A binder for this site on the GUN4-like domain-containing protein from Desertifilum had to cover a chemically mixed surface. Greasy side chains on the target's helices lay among charged ones, next to loops rich in aromatic and acidic residues. Burying the nonpolar parts without stranding a charge was the problem facing an 82-residue minibinder.

Target sequence: MSSQPQSESSELPLISANGVDYRYLQDLLKAGEWLEADMETARRMLEAARKEAEAWLEIADIDNFPGEDLHILDQLWLNYSKGRFGFSVQAQIYRSLGGTRNYDEKIWEAFGDRTGWCQHTAWLYYSDLTFNLSAPPGHLPALGWHPFMGYGGEIGWWAALFSRPELSAT

Starting binder: MSELEKELEELAKESFKEVKKLAEKEGLTLKEAGIPFIRGVEKSLDEYLKLVEDEEFKKFLKSQKVKFMFLLFDKVKEEKAR

The predicted pose of the binder on its target:
């Protein structure tokens, strides 16, 4: 029996095999700092993909994204939002609307309406999103201002993400 | 590269001074003043990016936008308004 779990988690390891440390993200989510947690999520994804210098993830980076890190990210968002937020919640919504790896504009608009990223036929700017639990299911993470990862970026990017097998469990 | 990153940090510091002035003037927290400022910056940069035709230059500018937005956000997060 470990008396001091310095680096061990009872359920979820918070330092991935790549050495990416998710403990700060956990602290933010636990404190309900949703905006800051969303930005930290984007930063850790850049780190996990080794794309910090580029500040940019392409669809290929998503296809090759470390599965352990993706799982940790999703579980943290699920756990601290009581199942309301997370990539897997978003992927389930996207699939329920008929979404596939192949981008479809009408499906993407429906996704935006369902998650609250789009209101009255207008896509919200990131800073206009709702950073609290009153937001619709799947509203977060939106991944900040990164044009290829986050809200308002290339849609093929999100379709690739939602196609990841780590996110197919509903 | 390194020189550009220093310029972005300085620009973020100057921008943050304006956010602090607004917060004091309007009796707002730094988050309350900073979020609308950040929104304005986001909108302006996105409109400019629509005009950029060179895809490599556009990619470069998008990465700089992301770095700058993170710097602004970190400044707003780190400061106590009250």
């Amino acid at each position: 029996m470990s008396s001091q779990p310095q680096s061990e988690s009872s359920e979820l390891p918070l330092i991935s095999a790549n050495g990416v440390d998710y403990r700060y993200l956990q602290d933010l989510l636990k404190a309900g700092e949703w905006l800051e947690a969303d930005m930290e999520t984007a930063r850790r994804m850049l780190e996990a993909a080794r794309k910090e210098a580029e500040a940019w993830l392409e669809i290929a980076d998503i296809d090759n994204f470390p599965g352990e890190d993706l799982h940790i990210l999703d579980q943290l968002w699920l756990n601290y939002s009581k199942g309301r937020f997370g990539f897997s919640v978003q992927a389930q919504i996207y699939r329920s609307l008929g979404g596939t790896r192949n981008y479809d504009e009408k499906i993407w608009e429906a996704f935006g309406d369902r998650t609250g990223w789009c209101q009255h036929t207008a896509w919200l700017y990131y800073s206009d999103l709702t950073f609290n639990l009153s937001a619709p299911p799947g509203h977060l993470p939106a991944l900040g201002w990164h044009p290829f990862m986050g809200y308002g970026g290339e849609i093929g990017w999100w379709a690739a993400l939602f196609s990841r097998p780590e996110l197919s469990a509903t | 590269m390194s020189e550009l990153e220093k310029e972005l940090e300085e620009l973020a510091k100057e921008s943050f001074k304006e956010v602090k002035k607004l917060a004091e003037k309007e009796g707002l927290t730094l988050k309350e003043a900073g979020i609308p400022f950040i929104r304005g910056v986001e909108k302006s940069l996105d409109e400019y990016l629509k005009l950029v035709e060179d895809e490599e230059f556009k990619k470069f500018l998008k990465s700089q936008k992301v770095k700058f937005m993170f710097l602004l956000f970190d400044k707003v997060k780190e400061e106590k308004a009250r």

All structures and outcomes here were computed by a predictive model, and none was measured at the bench. The starting design, which met the target through its second and third helices, served as the reference until a variant surpassed it.

The first round tested Ile38Glu, which ranked far lower. On the binder's second helix, Ile38 had rested against the target's Trp145, whereas the variant could not be placed with confidence. A carboxylate is costly to strip of water and probably made a poor substitute in this nonpolar contact.

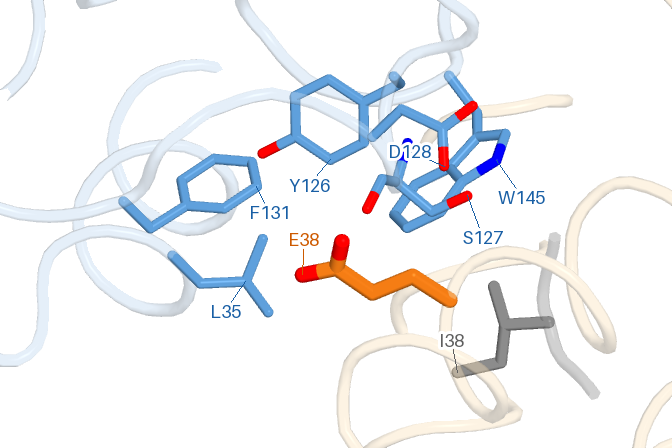
Ile38Glu laid onto the earlier pose near the target's Tyr126 and Trp145, with the old side chain gray, the new one orange and target residues blue. These views use one predicted model apiece and draw its polar contacts as dashes; the text follows the consensus of the predictions, so the two can differ.

Arg39Pro + Phe70Asn underperformed in silico and gave no reliable pose. The binder's Arg39 had formed a salt bridge with the target's Asp128 and touched Ser127, while Phe70, on the third helix, had covered the target's Met39 and Arg43. Proline removes the charge and strains a helix, and asparagine offers little nonpolar surface, so either could have been responsible.

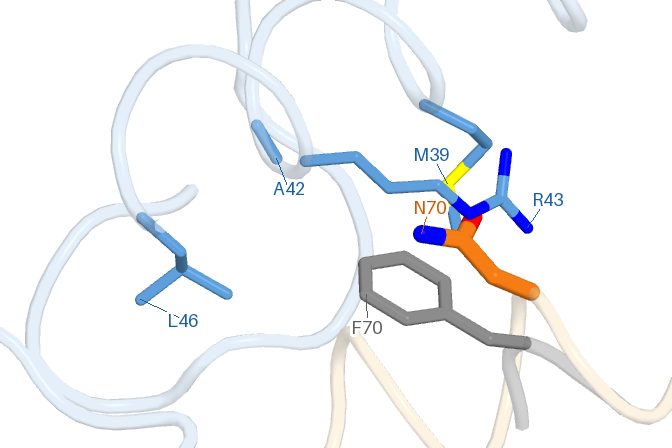
Phe70Asn overlaid on the earlier pose, beside the target's Met39, Ala42, Arg43 and Leu46.

Next came Asp74Pro, which ranked worse. The binder's Asp74 had paired with the target's Arg43, and with proline the binding mode became uncertain. The lost salt bridge was a plausible cause, although proline, lacking an amide hydrogen, may also have disturbed the third helix.

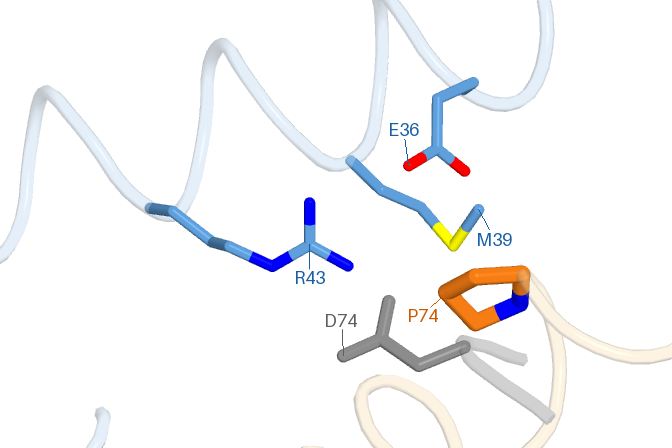
Asp74Pro with the target's Glu36, Met39 and Arg43.

Phe70Met + Asp74Ala was inferior by the score, again without a dependable pose. Both replacements suit a helix, which pointed toward the loss of the aromatic ring, of the acid facing the target's Arg43, or of both.

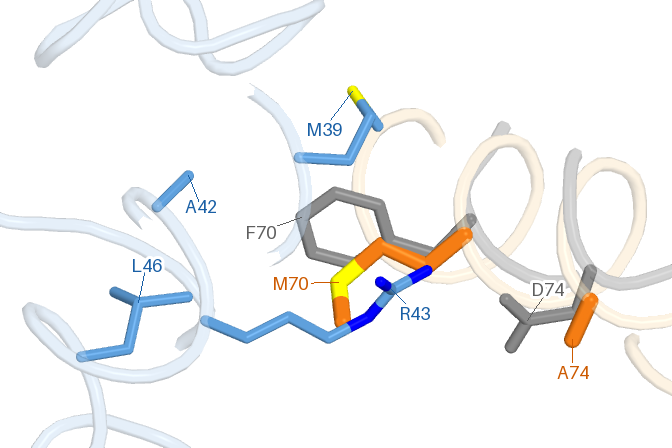
Phe70Met + Asp74Ala superimposed on the earlier pose, near the target's Met39 and Arg43.

With Lys67Gly, predicted binding was reduced. The binder's Lys67 had hydrogen-bonded to the backbone of the target's Ala53 and lain against Ala55, but the variant's placement was unresolved. Glycine cannot reach that loop, and its flexibility may have loosened the helix too.

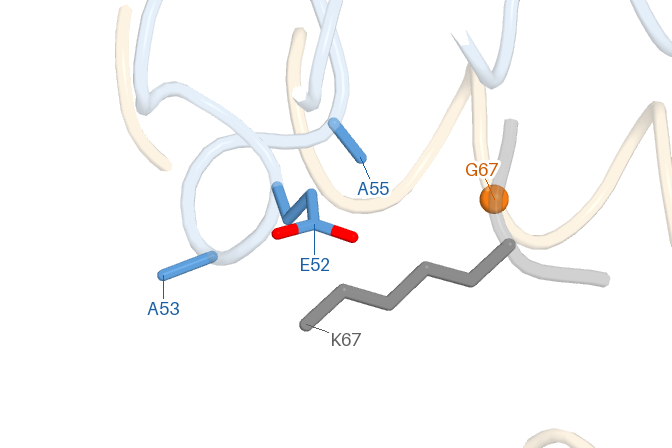
Lys67Gly beside the target's Glu52, Ala53 and Ala55.

Asp46Glu ranked far higher and became the reference. On the second helix, Asp46 had only grazed the target's Tyr125. Glutamate hydrogen-bonded to that tyrosine and packed against both it and Phe148, suggesting that one extra methylene supplied the missing reach. Elsewhere, the binder's Lys31, Glu42 and Ser63 gained contacts with the target's Leu35, Tyr126 and Ala55, respectively, and its Lys77 no longer sat near the like-charged target Arg43.

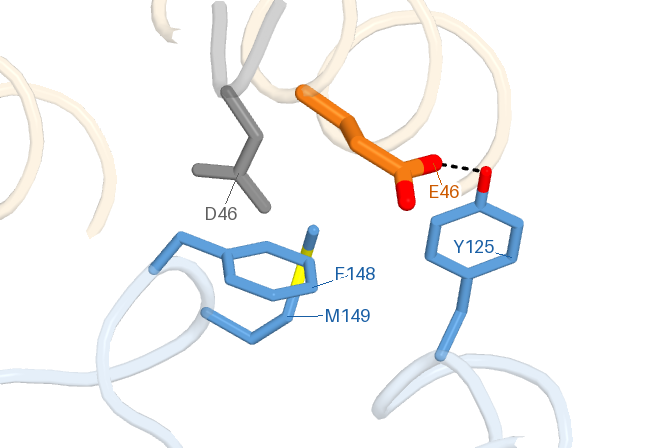
Asp46Glu with the target's Tyr125, Phe148 and Met149.

Lys31Tyr ranked below this new reference. The binder's Lys31 had made salt bridges with the target's Glu33 and Glu36 while leaning on Leu35. Tyrosine kept only a packing contact with Glu36, so a neutral ring appeared to be a poor trade for a positive charge at this acidic spot.

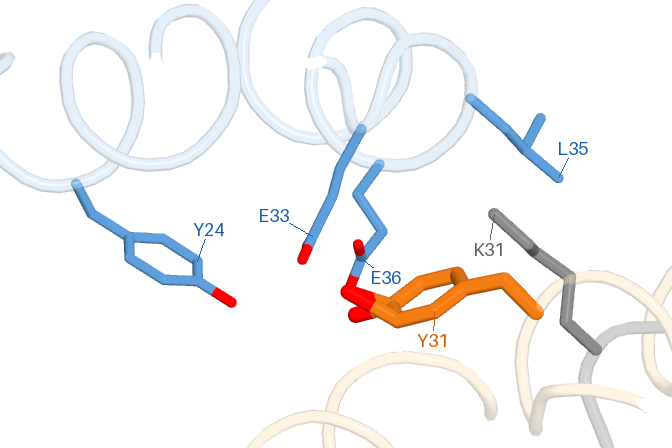
Lys31Tyr near the target's Glu33, Leu35 and Glu36.

Predicted binding also fell with Phe70Leu. In the reference, the binder's Phe70 spanned the target's Met39, Ala42, Arg43 and Leu46. Leucine retained Met39 and Arg43, including a backbone hydrogen bond to the latter, but missed the other two. Hydrophobicity alone seemed insufficient without the breadth of the ring.

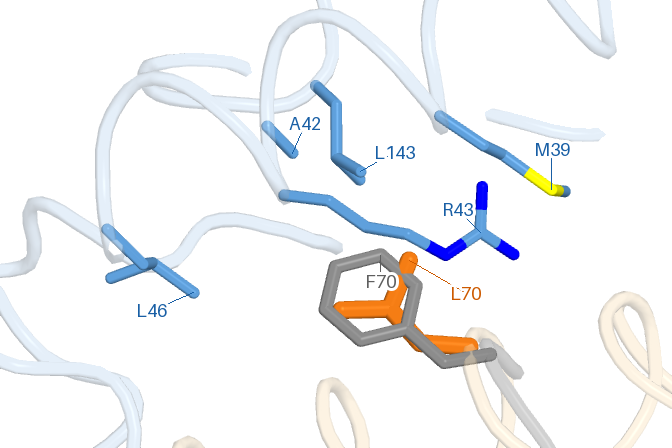
Phe70Leu among the target's Met39, Ala42, Arg43 and Leu46.

Met69Ser + Asp74Phe underperformed by a wide margin and could not be positioned reliably. The binder's Met69 had lain against the target's Tyr126, and Asp74 had balanced the charge of the target's Arg43. A nonpolar contact and an ion pair were given up together, so their costs could not be separated.

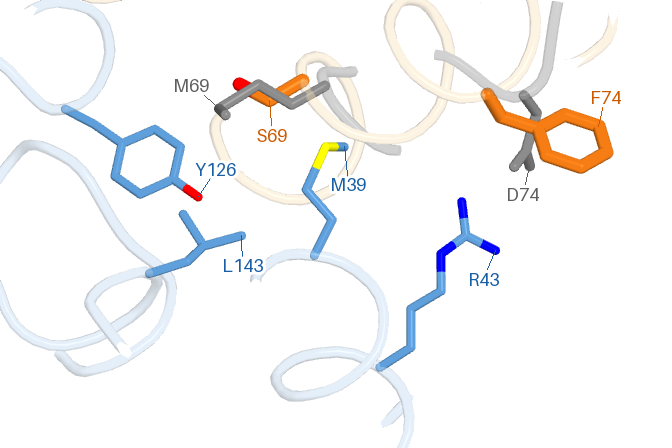
Met69Ser + Asp74Phe laid over the earlier pose, with the target's Arg43 and Tyr126.

Ser63Ala + Val66Ile left predicted binding essentially unchanged, and the reference was kept. At binder position 63, alanine still touched the target's Ala55 but lost serine's hydrogen bond to the Glu54 backbone. Ile66 reached the target's Gly150 and Tyr151, where valine had made no lasting contact, while the binder's Phe70 slipped off the target's Met39. Gains and losses may have cancelled.

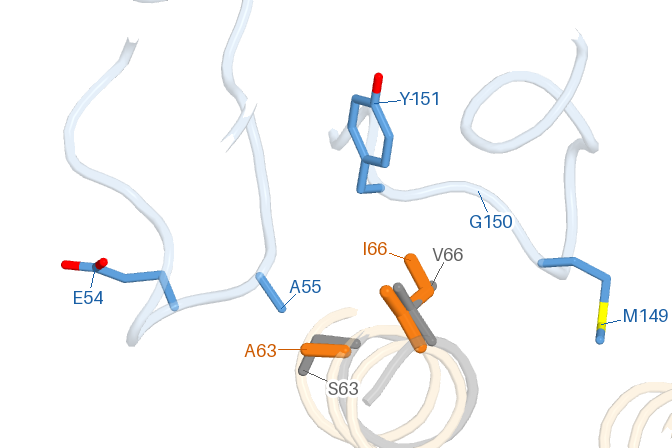
Ser63Ala + Val66Ile beside the target's Glu54, Ala55, Gly150 and Tyr151.

Arg39Ile ranked much worse. The binder's arginine had packed against the target's Tyr125 and formed a salt bridge with Asp128, whereas isoleucine touched only Ser127. The binder also lost Glu46's hydrogen bond to Tyr125 and Lys31's contact with the target's Leu35. A long, positive side chain here may therefore have helped seat the whole second helix.

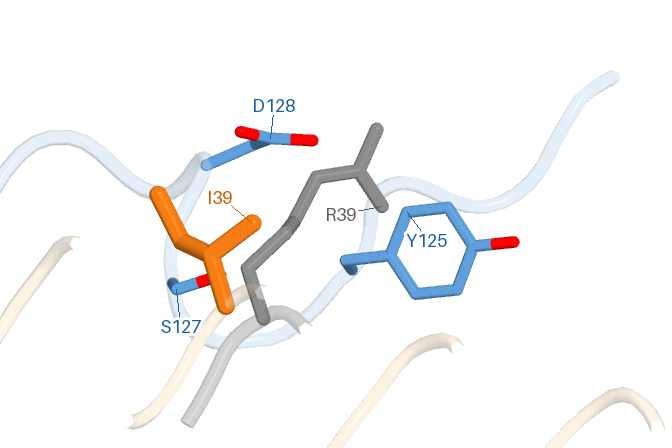
Arg39Ile with the target's Tyr125, Ser127 and Asp128.

Leu45Ala + Ser63Thr was far inferior by the score. Neither residue at binder position 45 engaged the target consistently. Thr63 touched the target's Trp56 in place of serine's contacts with Glu54 and Ala55, and the binder's Lys31 left the target's Leu35. These changes hardly explained so large a drop; Leu45 may have supported the binder's own fold.

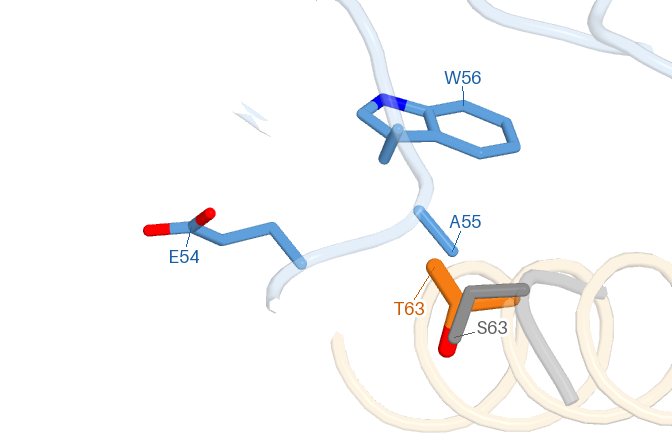
Ser63Thr near the target's Glu54, Ala55 and Trp56.

Pro36Lys + Lys77Arg outperformed the reference in silico and replaced it, carrying Glu46 along. The binder's Lys77 had rested on the target's Tyr24, and arginine now hydrogen-bonded to it, despite lying near the positive target Arg43. Binder position 36 had no persistent contact before or after, but neighbouring Ile35 gained one with the target's Leu35. Removing proline may have steadied the second helix, though neither mutation was tested alone.

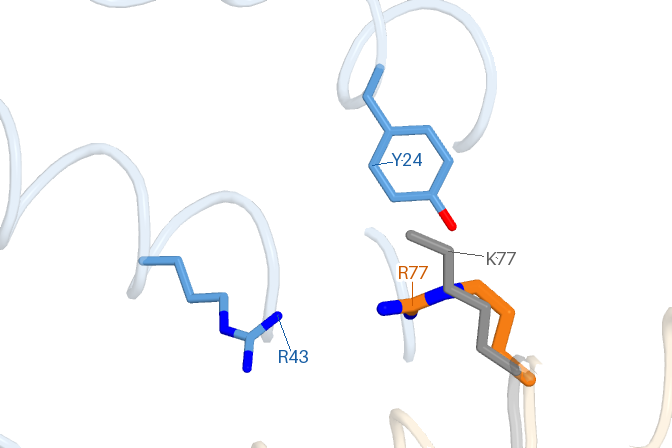
Lys77Arg with the target's Tyr24 and Arg43.

Ile38Tyr + Arg77Pro ranked lower. The binder's Ile38, which by then packed against the target's Met149, gave way to a tyrosine that only brushed Tyr126 and Ser127. Pro77 lost the hydrogen bond to the target's Tyr24, and the binder's Lys65 lost its packing with Met149. A poorly fitting ring, a helix-breaking proline or both could have accounted for the decline.

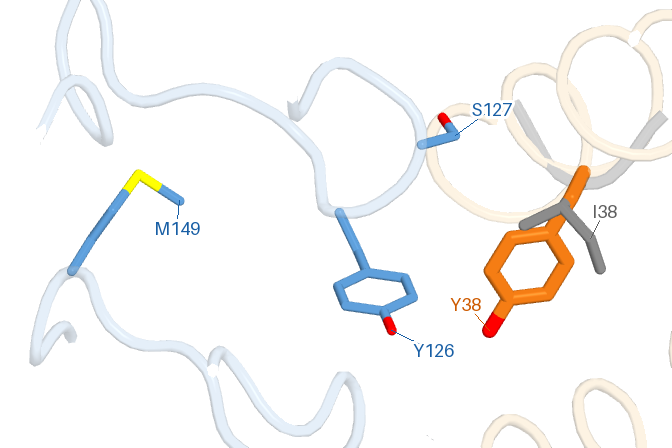
Ile38Tyr beside the target's Tyr126, Ser127 and Met149.

For Lys59Glu + Ser63Tyr, predicted binding was sharply reduced. The binder's Lys59 had lain on the target's Trp56 and paired with Glu58; glutamate did neither. Tyr63 added Trp56 to serine's contact with the target's Ala55, but the pose shifted. The binder's Lys62 moved from the target's Trp56 to Pro147, while its Arg39 and Lys65 lost packing with Ser127 and Met149, respectively. Charge repulsion and crowding were both plausible causes.

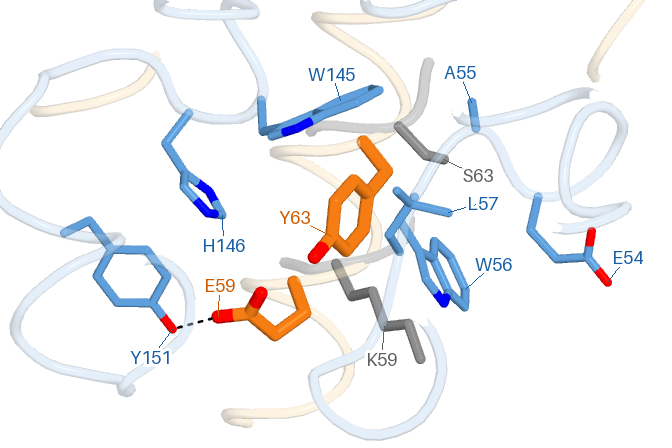
Lys59Glu + Ser63Tyr near the target's Glu54, Ala55 and Trp56.

The best design overall was thus Pro36Lys + Asp46Glu + Lys77Arg, which ranked far above the start and had a confidently predicted interface.

Final binder: MSELEKELEELAKESFKEVKKLAEKEGLTLKEAGIKFIRGVEKSLEEYLKLVEDEEFKKFLKSQKVKFMFLLFDKVREEKAR

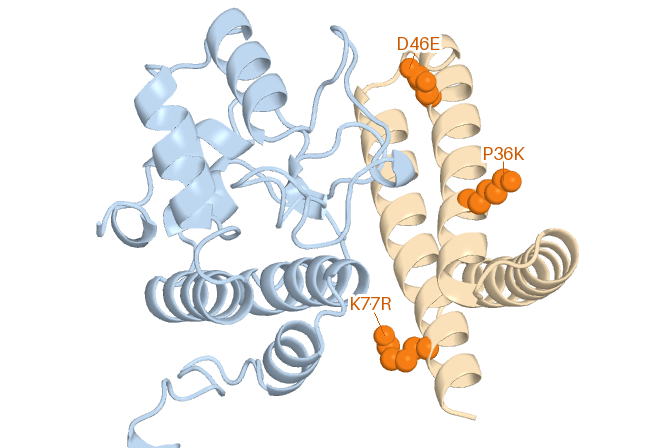
The final complex, with the target pale blue, the binder pale orange and side chains that differ from the start as orange spheres.

On the binder's second helix, the predictions favored a glutamate at 46 long enough to reach the target's Tyr125 and Phe148, Lys31 facing Glu33 and Glu36, Arg39 facing Asp128, and an aliphatic Ile38 against Met149. On the third helix, they favored a broad aromatic Phe70 over the target's Met39 to Leu46 patch, an acid at 74 opposite the target's Arg43, and Lys67 reaching the Ala53 backbone. Support for the binder's Lys59, Met69, Lys36, Arg77 and a small residue at 63 came only from paired mutations. The changes to avoid, by these predictions, were removing a charge from its partner, placing an acid in a nonpolar contact, shrinking the ring at 70, and introducing proline or glycine into the contacting helices.